# Mutating a minibinder against a Halorubrum enoyl-ACP reductase

The target was enoyl-(acyl carrier protein) reductase from Halorubrum.

Target sequence: MIERGGGAIVNTSSVAGVSANGSAHYAASKHGVIGLTRRATVDYADDGIRFNAVCPGVIDTPMVQQAGEDNTEEMDRITAGIPAGRLGDPREIADTVVWLCSENASYVMGQPIIVDGGLLAQ

Starting minibinder: MKLIEIDEIKYINAEGDNVEIKVFLLEEFEDFKALRLDIKFEDDEEPNELEVILYKNGTASIFPIEKDPEKLAKILAAFFENLEYWLKTIL

The predicted pose of the binder on its target:
Amino acid sequence: MIERGGGAIVNTSSVAGVSANGSAHYAASKHGVIGLTRRATVDYADDGIRFNAVCPGVIDTPMVQQAGEDNTEEMDRITAGIPAGRLGDPREIADTVVWLCSENASYVMGQPIIVDGGLLAQ
Amino acid sequence: MKLIEIDEIKYINAEGDNVEIKVFLLEEFEDFKALRLDIKFEDDEEPNELEVILYKNGTASIFPIEKDPEKLAKILAAFFENLEYWLKTIL
């Protein structure tokens, strides 16, 4: 049970929430997250609660590291497609969420915040 | 409030720290589970709390409690390191 909003809530979406990446069901679900984020923003603004969505690109997790050892060619292709030239770290997504929840983001509301190493800028 | 521990993991993160996470079920509904994560790093005397909702569609809603930005960043990094695993194993 959520007894209080902390003043800021972040929903997890994906680059698939703002692009045609991913399977149809995945992309539709992630697009829906952004819609729900916008709806909640309007509904709860008077309560002083901000809602945003984080939209990660490809993130280097233990599961991805294990898969990459078995599929190095696939991982090289994925990495080559990212302008930053690497996968993101979970800490980099975490830092963005910290900022979104802070007073330094007080006017950022209802937004899909893309954290993707430049993937979607192309 | 009834706390049901449904998962526990221990690992060494990329920084070399021991991390222990206990996952408690707070409420369960048809389409989502409300969870409390107690995340303990090597130097902590007490775990750090994070509340999340995991939805069957693979979405999470994050409700930060911790106010110290550096501690919150560590907590969230641990969450994002393991989110894909929990989406597959808890739902």

All structures and binding outcomes here come from computed models of the complex, not from measurements.

## Round 1: S61T, F63V, P69Y and F80W

On the binder's fifth strand, S61 hydrogen-bonded to target N11 and F63 lay against target I9. On its helix, P69 grazed target V98, while F80 nestled among target T12, P90, I93, A94 and V97.

Together, these mutations were predicted to weaken affinity sharply, and the starting design remained the running best. The variant had no reliable placement on the target. Tryptophan may have been too large for the hollow around F80, though any of the four changes could have contributed.

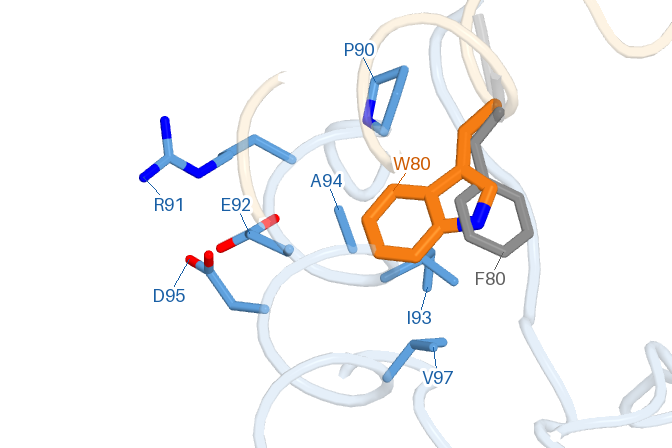
F80W overlaid on the starting pose near target P90, I93, A94 and V97, with the old side chain gray, the new one orange and target residues blue. Dashes in these pictures mark polar contacts in a single prediction; the description keeps to bonds found in a majority of the models.

## Round 2: L26V, K67F, P69L and E70T

Binder L26, on the second strand, had no lasting contact with the target. Loop residue K67 brushed target G6, P69 brushed target V98, and E70 formed a salt bridge with target R91.

The computed verdict was strongly destabilizing for binding, with no convincing pose, and the set was dropped. Threonine cannot form the salt bridge, but the sparse contacts at these positions do not explain so large a setback.

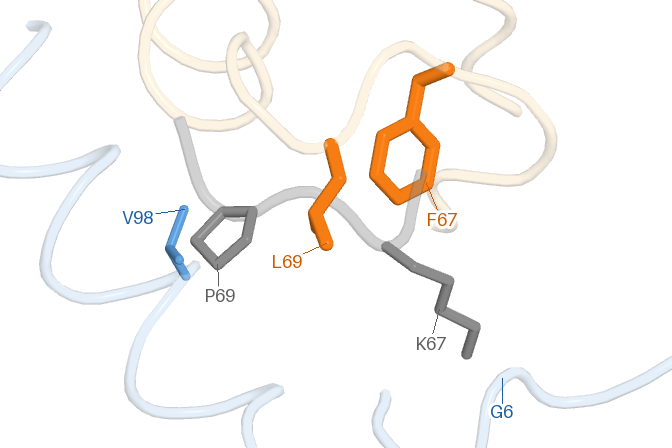
K67F and P69L overlaid on the starting pose beside target G6 and V98.

## Round 3: N57H, G58S and F80R

Binder N57, in the loop before the fifth strand, touched target S29 and hydrogen-bonded to it through its backbone. The backbone of G58 bonded to target K30, and F80 occupied its largely nonpolar hollow.

In predicted affinity, this variant came out far behind the running best and was discarded. It could not be docked with confidence. Burying an arginine among hydrocarbon side chains is a plausible cause, although the other mutations were not tested separately.

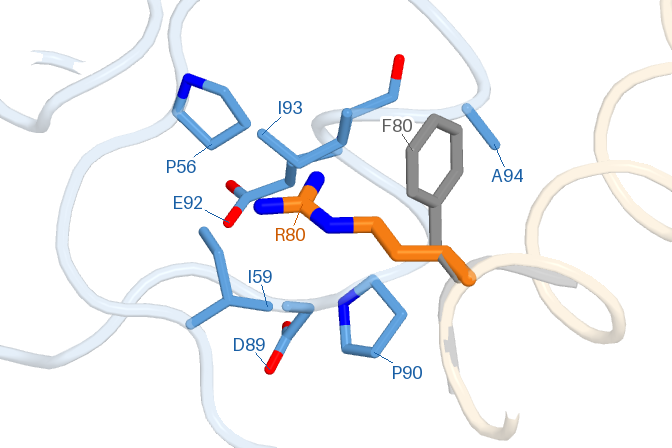
F80R overlaid on the starting pose near target P56, I59, P90, I93 and A94.

## Round 4: E51N

Binder E51 sat on the fourth strand, making only glancing contact with target I2.

The models marked E51N as affinity-enhancing, and it became the running best. The asparagine made no persistent target contact, so the contacts do not explain the gain. Removing a negative charge near an acidic target might have helped, but that is conjecture.

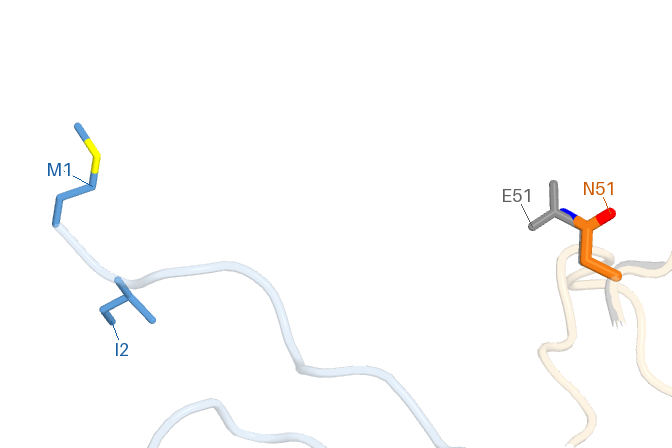
E51N beside target M1 and I2.

## Round 5: K88Y

Near the end of the binder's helix, K88 rested against target M63.

K88Y appeared neutral for predicted binding and was not kept. Tyrosine also leaned on target M63, and binder E84 picked up packing and a hydrogen bond with target T61. An aromatic ring and the hydrocarbon stem of lysine presumably served the methionine about equally well.

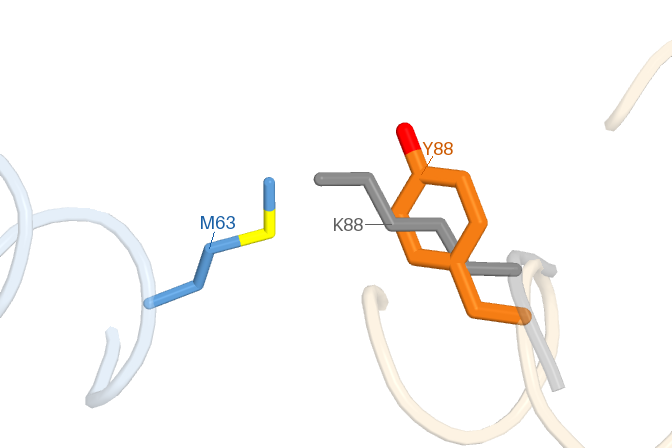
K88Y beside target M63.

## Round 6: I62L, E81P and E84K

Binder I62 paired backbone to backbone with V10 on a target strand. Along the binder's helix, E81 touched target P90 and E84 touched target M63.

The combination was predicted to weaken affinity greatly and was set aside, with no dependable pose emerging. Proline lacks the amide hydrogen that a helix needs, so E81P may have distorted the segment carrying F80. Leucine also favors strands less than isoleucine does.

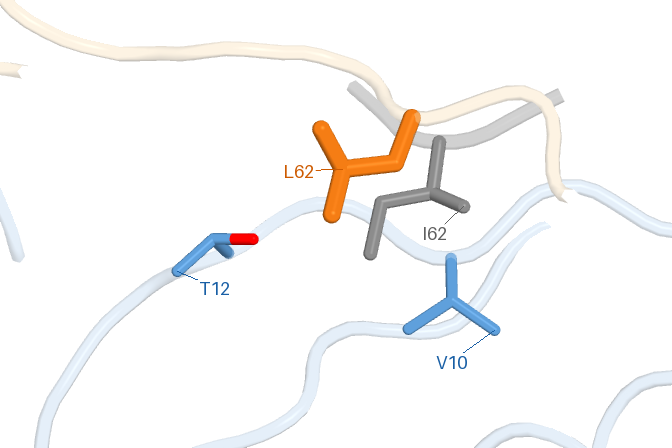
I62L beside target V10 and T12.

## Round 7: A60L, I62W and E84M

Binder A60 lay against target T12 and was tied to it by backbone hydrogen bonding. I62 continued the strand pairing at target V10, and E84 contacted target M63.

The models judged the set severely destabilizing for binding, and the running best stood. The binder found no well-defined position. Positions 60 and 62 point to the same face of the strand, and enlarging both may have held the paired backbones apart.

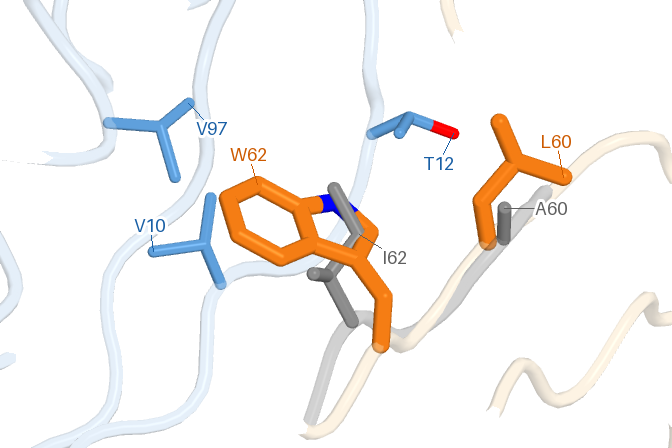
A60L and I62W overlaid on the running best's pose near target V10, T12 and V97.

## Round 8: A60Y, A73L and Y85R

Binder A60 sat against target T12. On the helix, A73 touched target R91 and Y85 skimmed target M63.

The variant's computed affinity fell well behind, and it was not retained. Its placement was uncertain. As in round 7, a large side chain at position 60 may have crowded the strand junction, though neither round isolated that change.

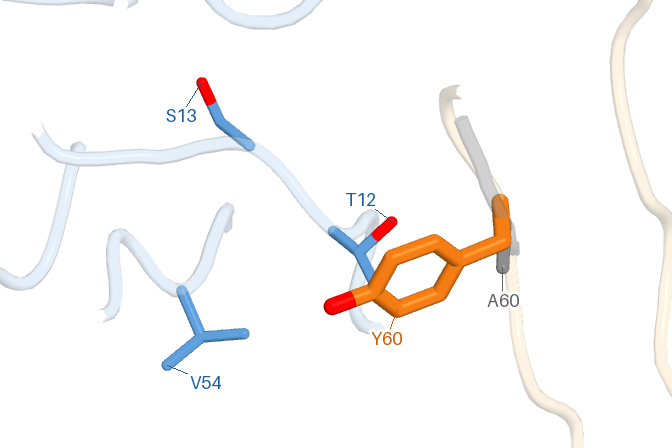
A60Y overlaid on the running best's pose near target T12, S13 and V54.

## Round 9: G58A, P64L, E70R and L76E

Binder G58 made its backbone bond to target K30, and P64, just past the strand, met target C101. E70 paired with target R91, while L76 covered target A94 and V97.

This set was modelled as strongly affinity-lowering and was rejected without yielding a credible pose. L76E put a carboxylate against a nonpolar patch, and E70R put a positive charge near a target arginine. Either could have been costly.

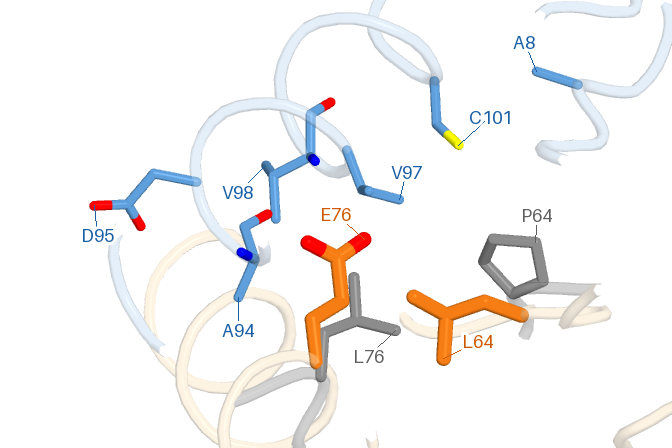
L76E and P64L overlaid on the running best's pose near target A94, V97, V98 and C101.

## Round 10: S61T, I62K and Y85P

Binder S61 and I62 were hydrogen-bonded to target N11 and V10 respectively, and Y85 lightly touched target M63.

In the predictions, these mutations appeared to compromise binding badly, and none was carried forward. No trustworthy arrangement of the complex emerged. A lysine at the strand junction and a proline in the helix were both reasonable suspects.

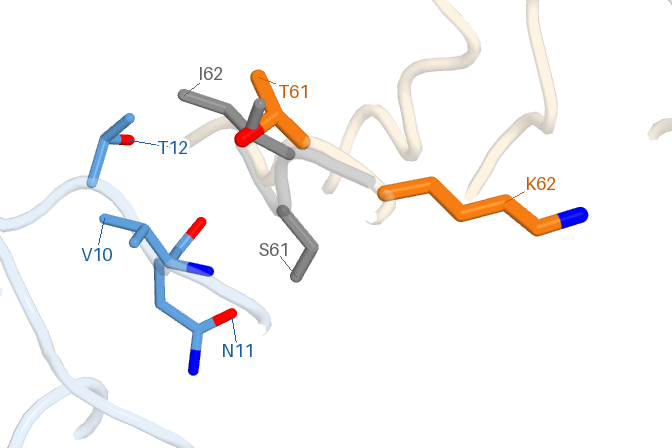
I62K and S61T overlaid on the running best's pose along target V10, N11 and T12.

## Round 11: N57S, A78V and L83M

Binder N57 both touched target S29 and bonded to it through its backbone. In the helix, A78 had no regular target partner and L83 reached target T12.

The trio improved predicted affinity and joined E51N in the running best. S57 kept the backbone bond but gave up the packing, V78 stayed clear of the target, and M83 still met target T12. No new contact accounted for the gain, and it could not be assigned to any one mutation.

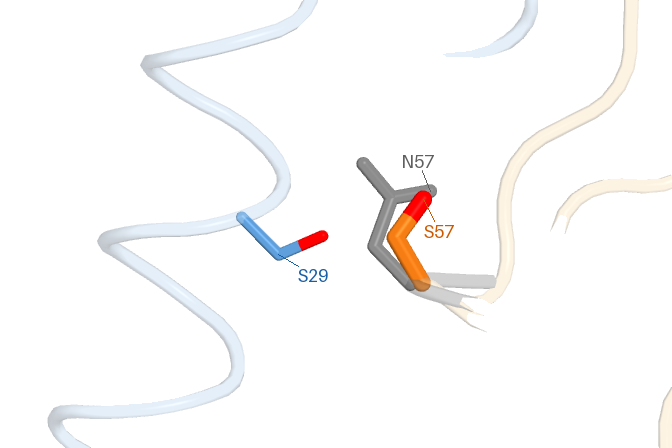
N57S beside target S29.

## Round 12: F63Y, A73L and E84M

In the new running best, binder F63 lay against target M1 and I9, A73 touched target R91, and E84 only grazed target M63.

The computed verdict was heavily destabilizing for binding, so the variant was dropped. It had no secure pose. The tyrosine hydroxyl may have suited its nonpolar neighbors poorly, but A73L and E84M had each appeared in an earlier losing set, leaving the cause open.

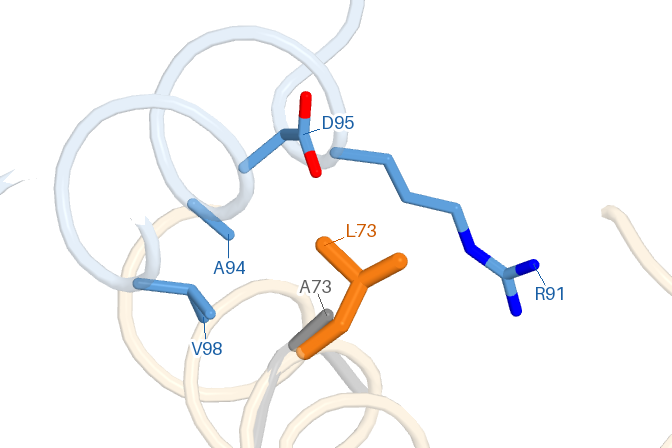
A73L near target R91, A94, D95 and V98.

## Round 13: I53V, A60G, A73K and E84D

Binder I53, on the fourth strand, made no sustained target contact. A60 rested on target T12, A73 on target R91, and E84 marginally on target M63.

Predicted affinity came out behind the running best, which was retained. G60 preserved the backbone bonding but lost the packing on target T12. K73 left target R91 for a salt bridge with target D95, while V53 and D84 changed little. Elsewhere, binder E15 replaced E70 as the salt-bridge partner of target R91, binder I62 reached target T12, and binder E81 reached target P62.

These additions were not enough. Glycine may have loosened the strand and left a small gap, though its effect was not isolated.

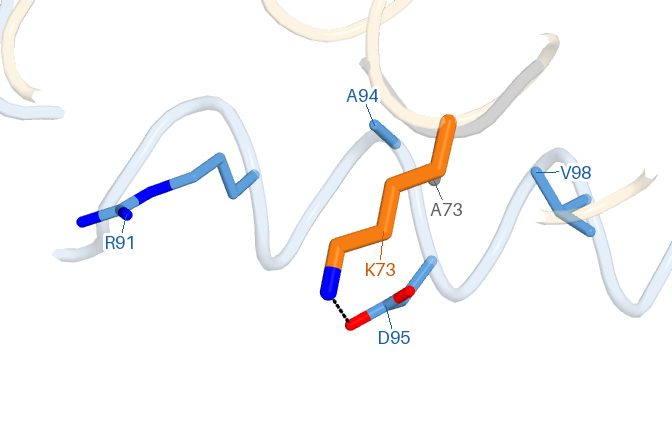
A73K near target R91, A94, D95 and V98.

## Round 14: F29K, F63I, A73W and I75A

Binder F29, on the second strand, and I75, in the helix, had no consistent target contacts. F63 covered target M1 and I9, and A73 touched target R91.

The variant was modelled as affinity-enhancing, and all four mutations entered the running best. W73 spread across target R91, A94, D95 and V98, hydrogen-bonding to D95 and to the backbone of R91. I63 kept only the contact with target I9, while K29 and A75 remained off the interface.

Binder E15 took over from E70 in pairing with target R91 and also lay against it, and binder I62 gained packing on target V10. Binder F80 lost touch with target A94, as did M83 with target T12. The tryptophan was the likeliest contributor, since its broad ring can cover a helix surface while donating a hydrogen bond, but it was never tested alone.

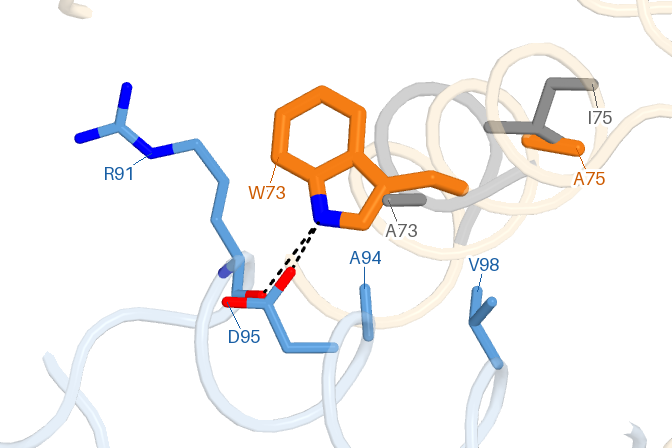
A73W and I75A with target R91, A94, D95 and V98.

## Round 15: I62T, F80W and E84Q

Binder I62 now both paired with and rested on target V10. F80 sat among target T12, P90, I93 and V97, and E84 touched target M63.

The set appeared to compromise predicted binding severely and was not adopted. The models settled on no reliable pose. F80W had also featured in round 1, consistent with a hollow too tight for tryptophan, although a polar threonine at position 62 could have hurt as well.

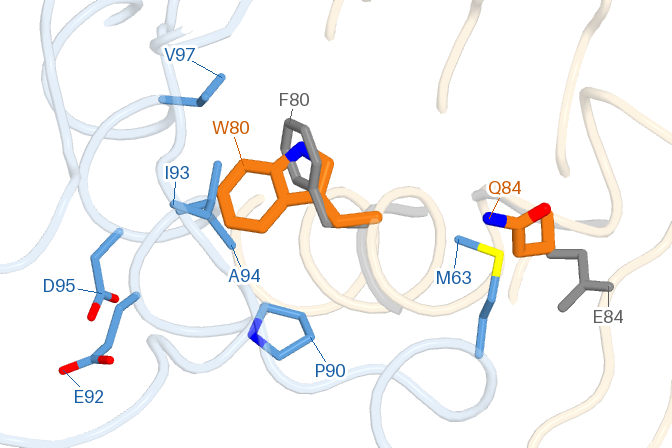
F80W and E84Q overlaid on the running best's pose near target M63, P90, I93 and V97.

## Round 16: S61R, W73Y and A77E

Binder S61 hydrogen-bonded to target N11, W73 covered and bonded to the target helix around R91 and D95, and A77 touched target R91.

These mutations left predicted affinity about as it was, so the running best stayed. R61 kept a bond to target N11 and added packing on target I9. Y73 covered the same residues as tryptophan without its hydrogen bonds, and E77 touched target R91 without forming a salt bridge. Binder F80 regained target A94, while binder E15 lost its packing on target R91.

Aromatic coverage at position 73 may therefore have mattered more than hydrogen bonding, unless the other changes compensated.

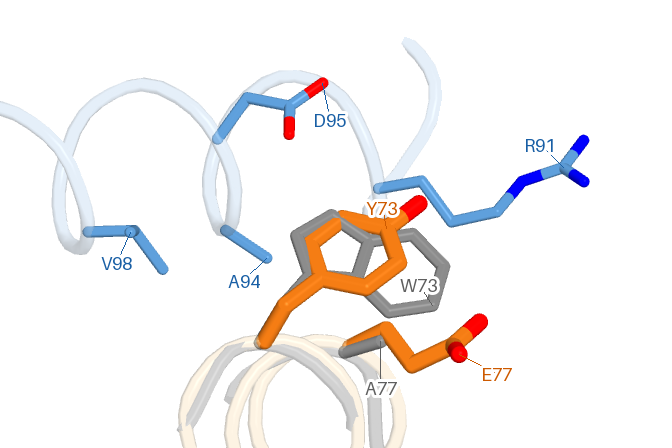
W73Y and A77E near target R91, A94, D95 and V98.

## The final design

The overall best came from round 14 and carried F29K, E51N, N57S, F63I, A73W, I75A, A78V and L83M. Its predicted binding was far better than the starting design's, and its interface was modelled with confidence.

Final sequence: MKLIEIDEIKYINAEGDNVEIKVFLLEEKEDFKALRLDIKFEDDEEPNELNVILYKSGTASIIPIEKDPEKLWKALAVFFENMEYWLKTIL

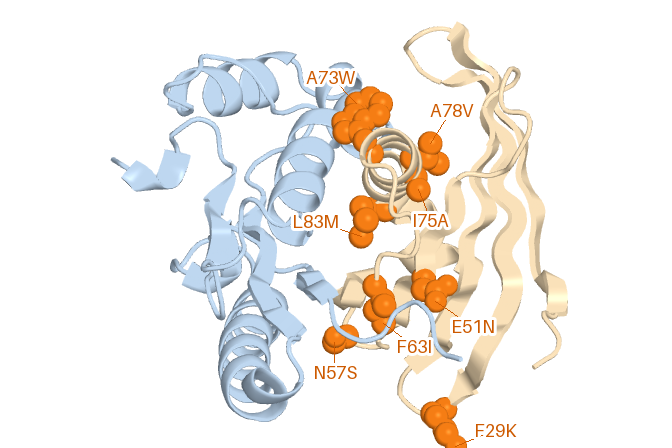
The final complex, with the target pale blue, the binder pale orange and side chains that differ from the start shown as orange spheres.

## What this target wants from a binder

The predictions favored a binder strand paired with target V10 to T12, with small A60 and strand-friendly I62 making the backbone bonds. At binder position 61, serine or arginine could hydrogen-bond to target N11, and at position 63, isoleucine or phenylalanine could cover target I9. Binder T59 and P64 flanked this stretch, meeting target V33 and C101.

They also favored a largely nonpolar helix face against target P90 to V98, made up of binder L72, L76, F80 and a large aromatic, tryptophan or tyrosine, at position 73. Around it, binder A77, E81 and E84 touched target R91, P90 and M63, and an acidic residue, finally binder E15, paired with target R91.

The models disfavored variants carrying bulk or glycine at binder position 60, replacements for I62 or F80, a charge at position 76, or new prolines in the helix. Each of these came with other mutations, so they are cautions rather than proven causes.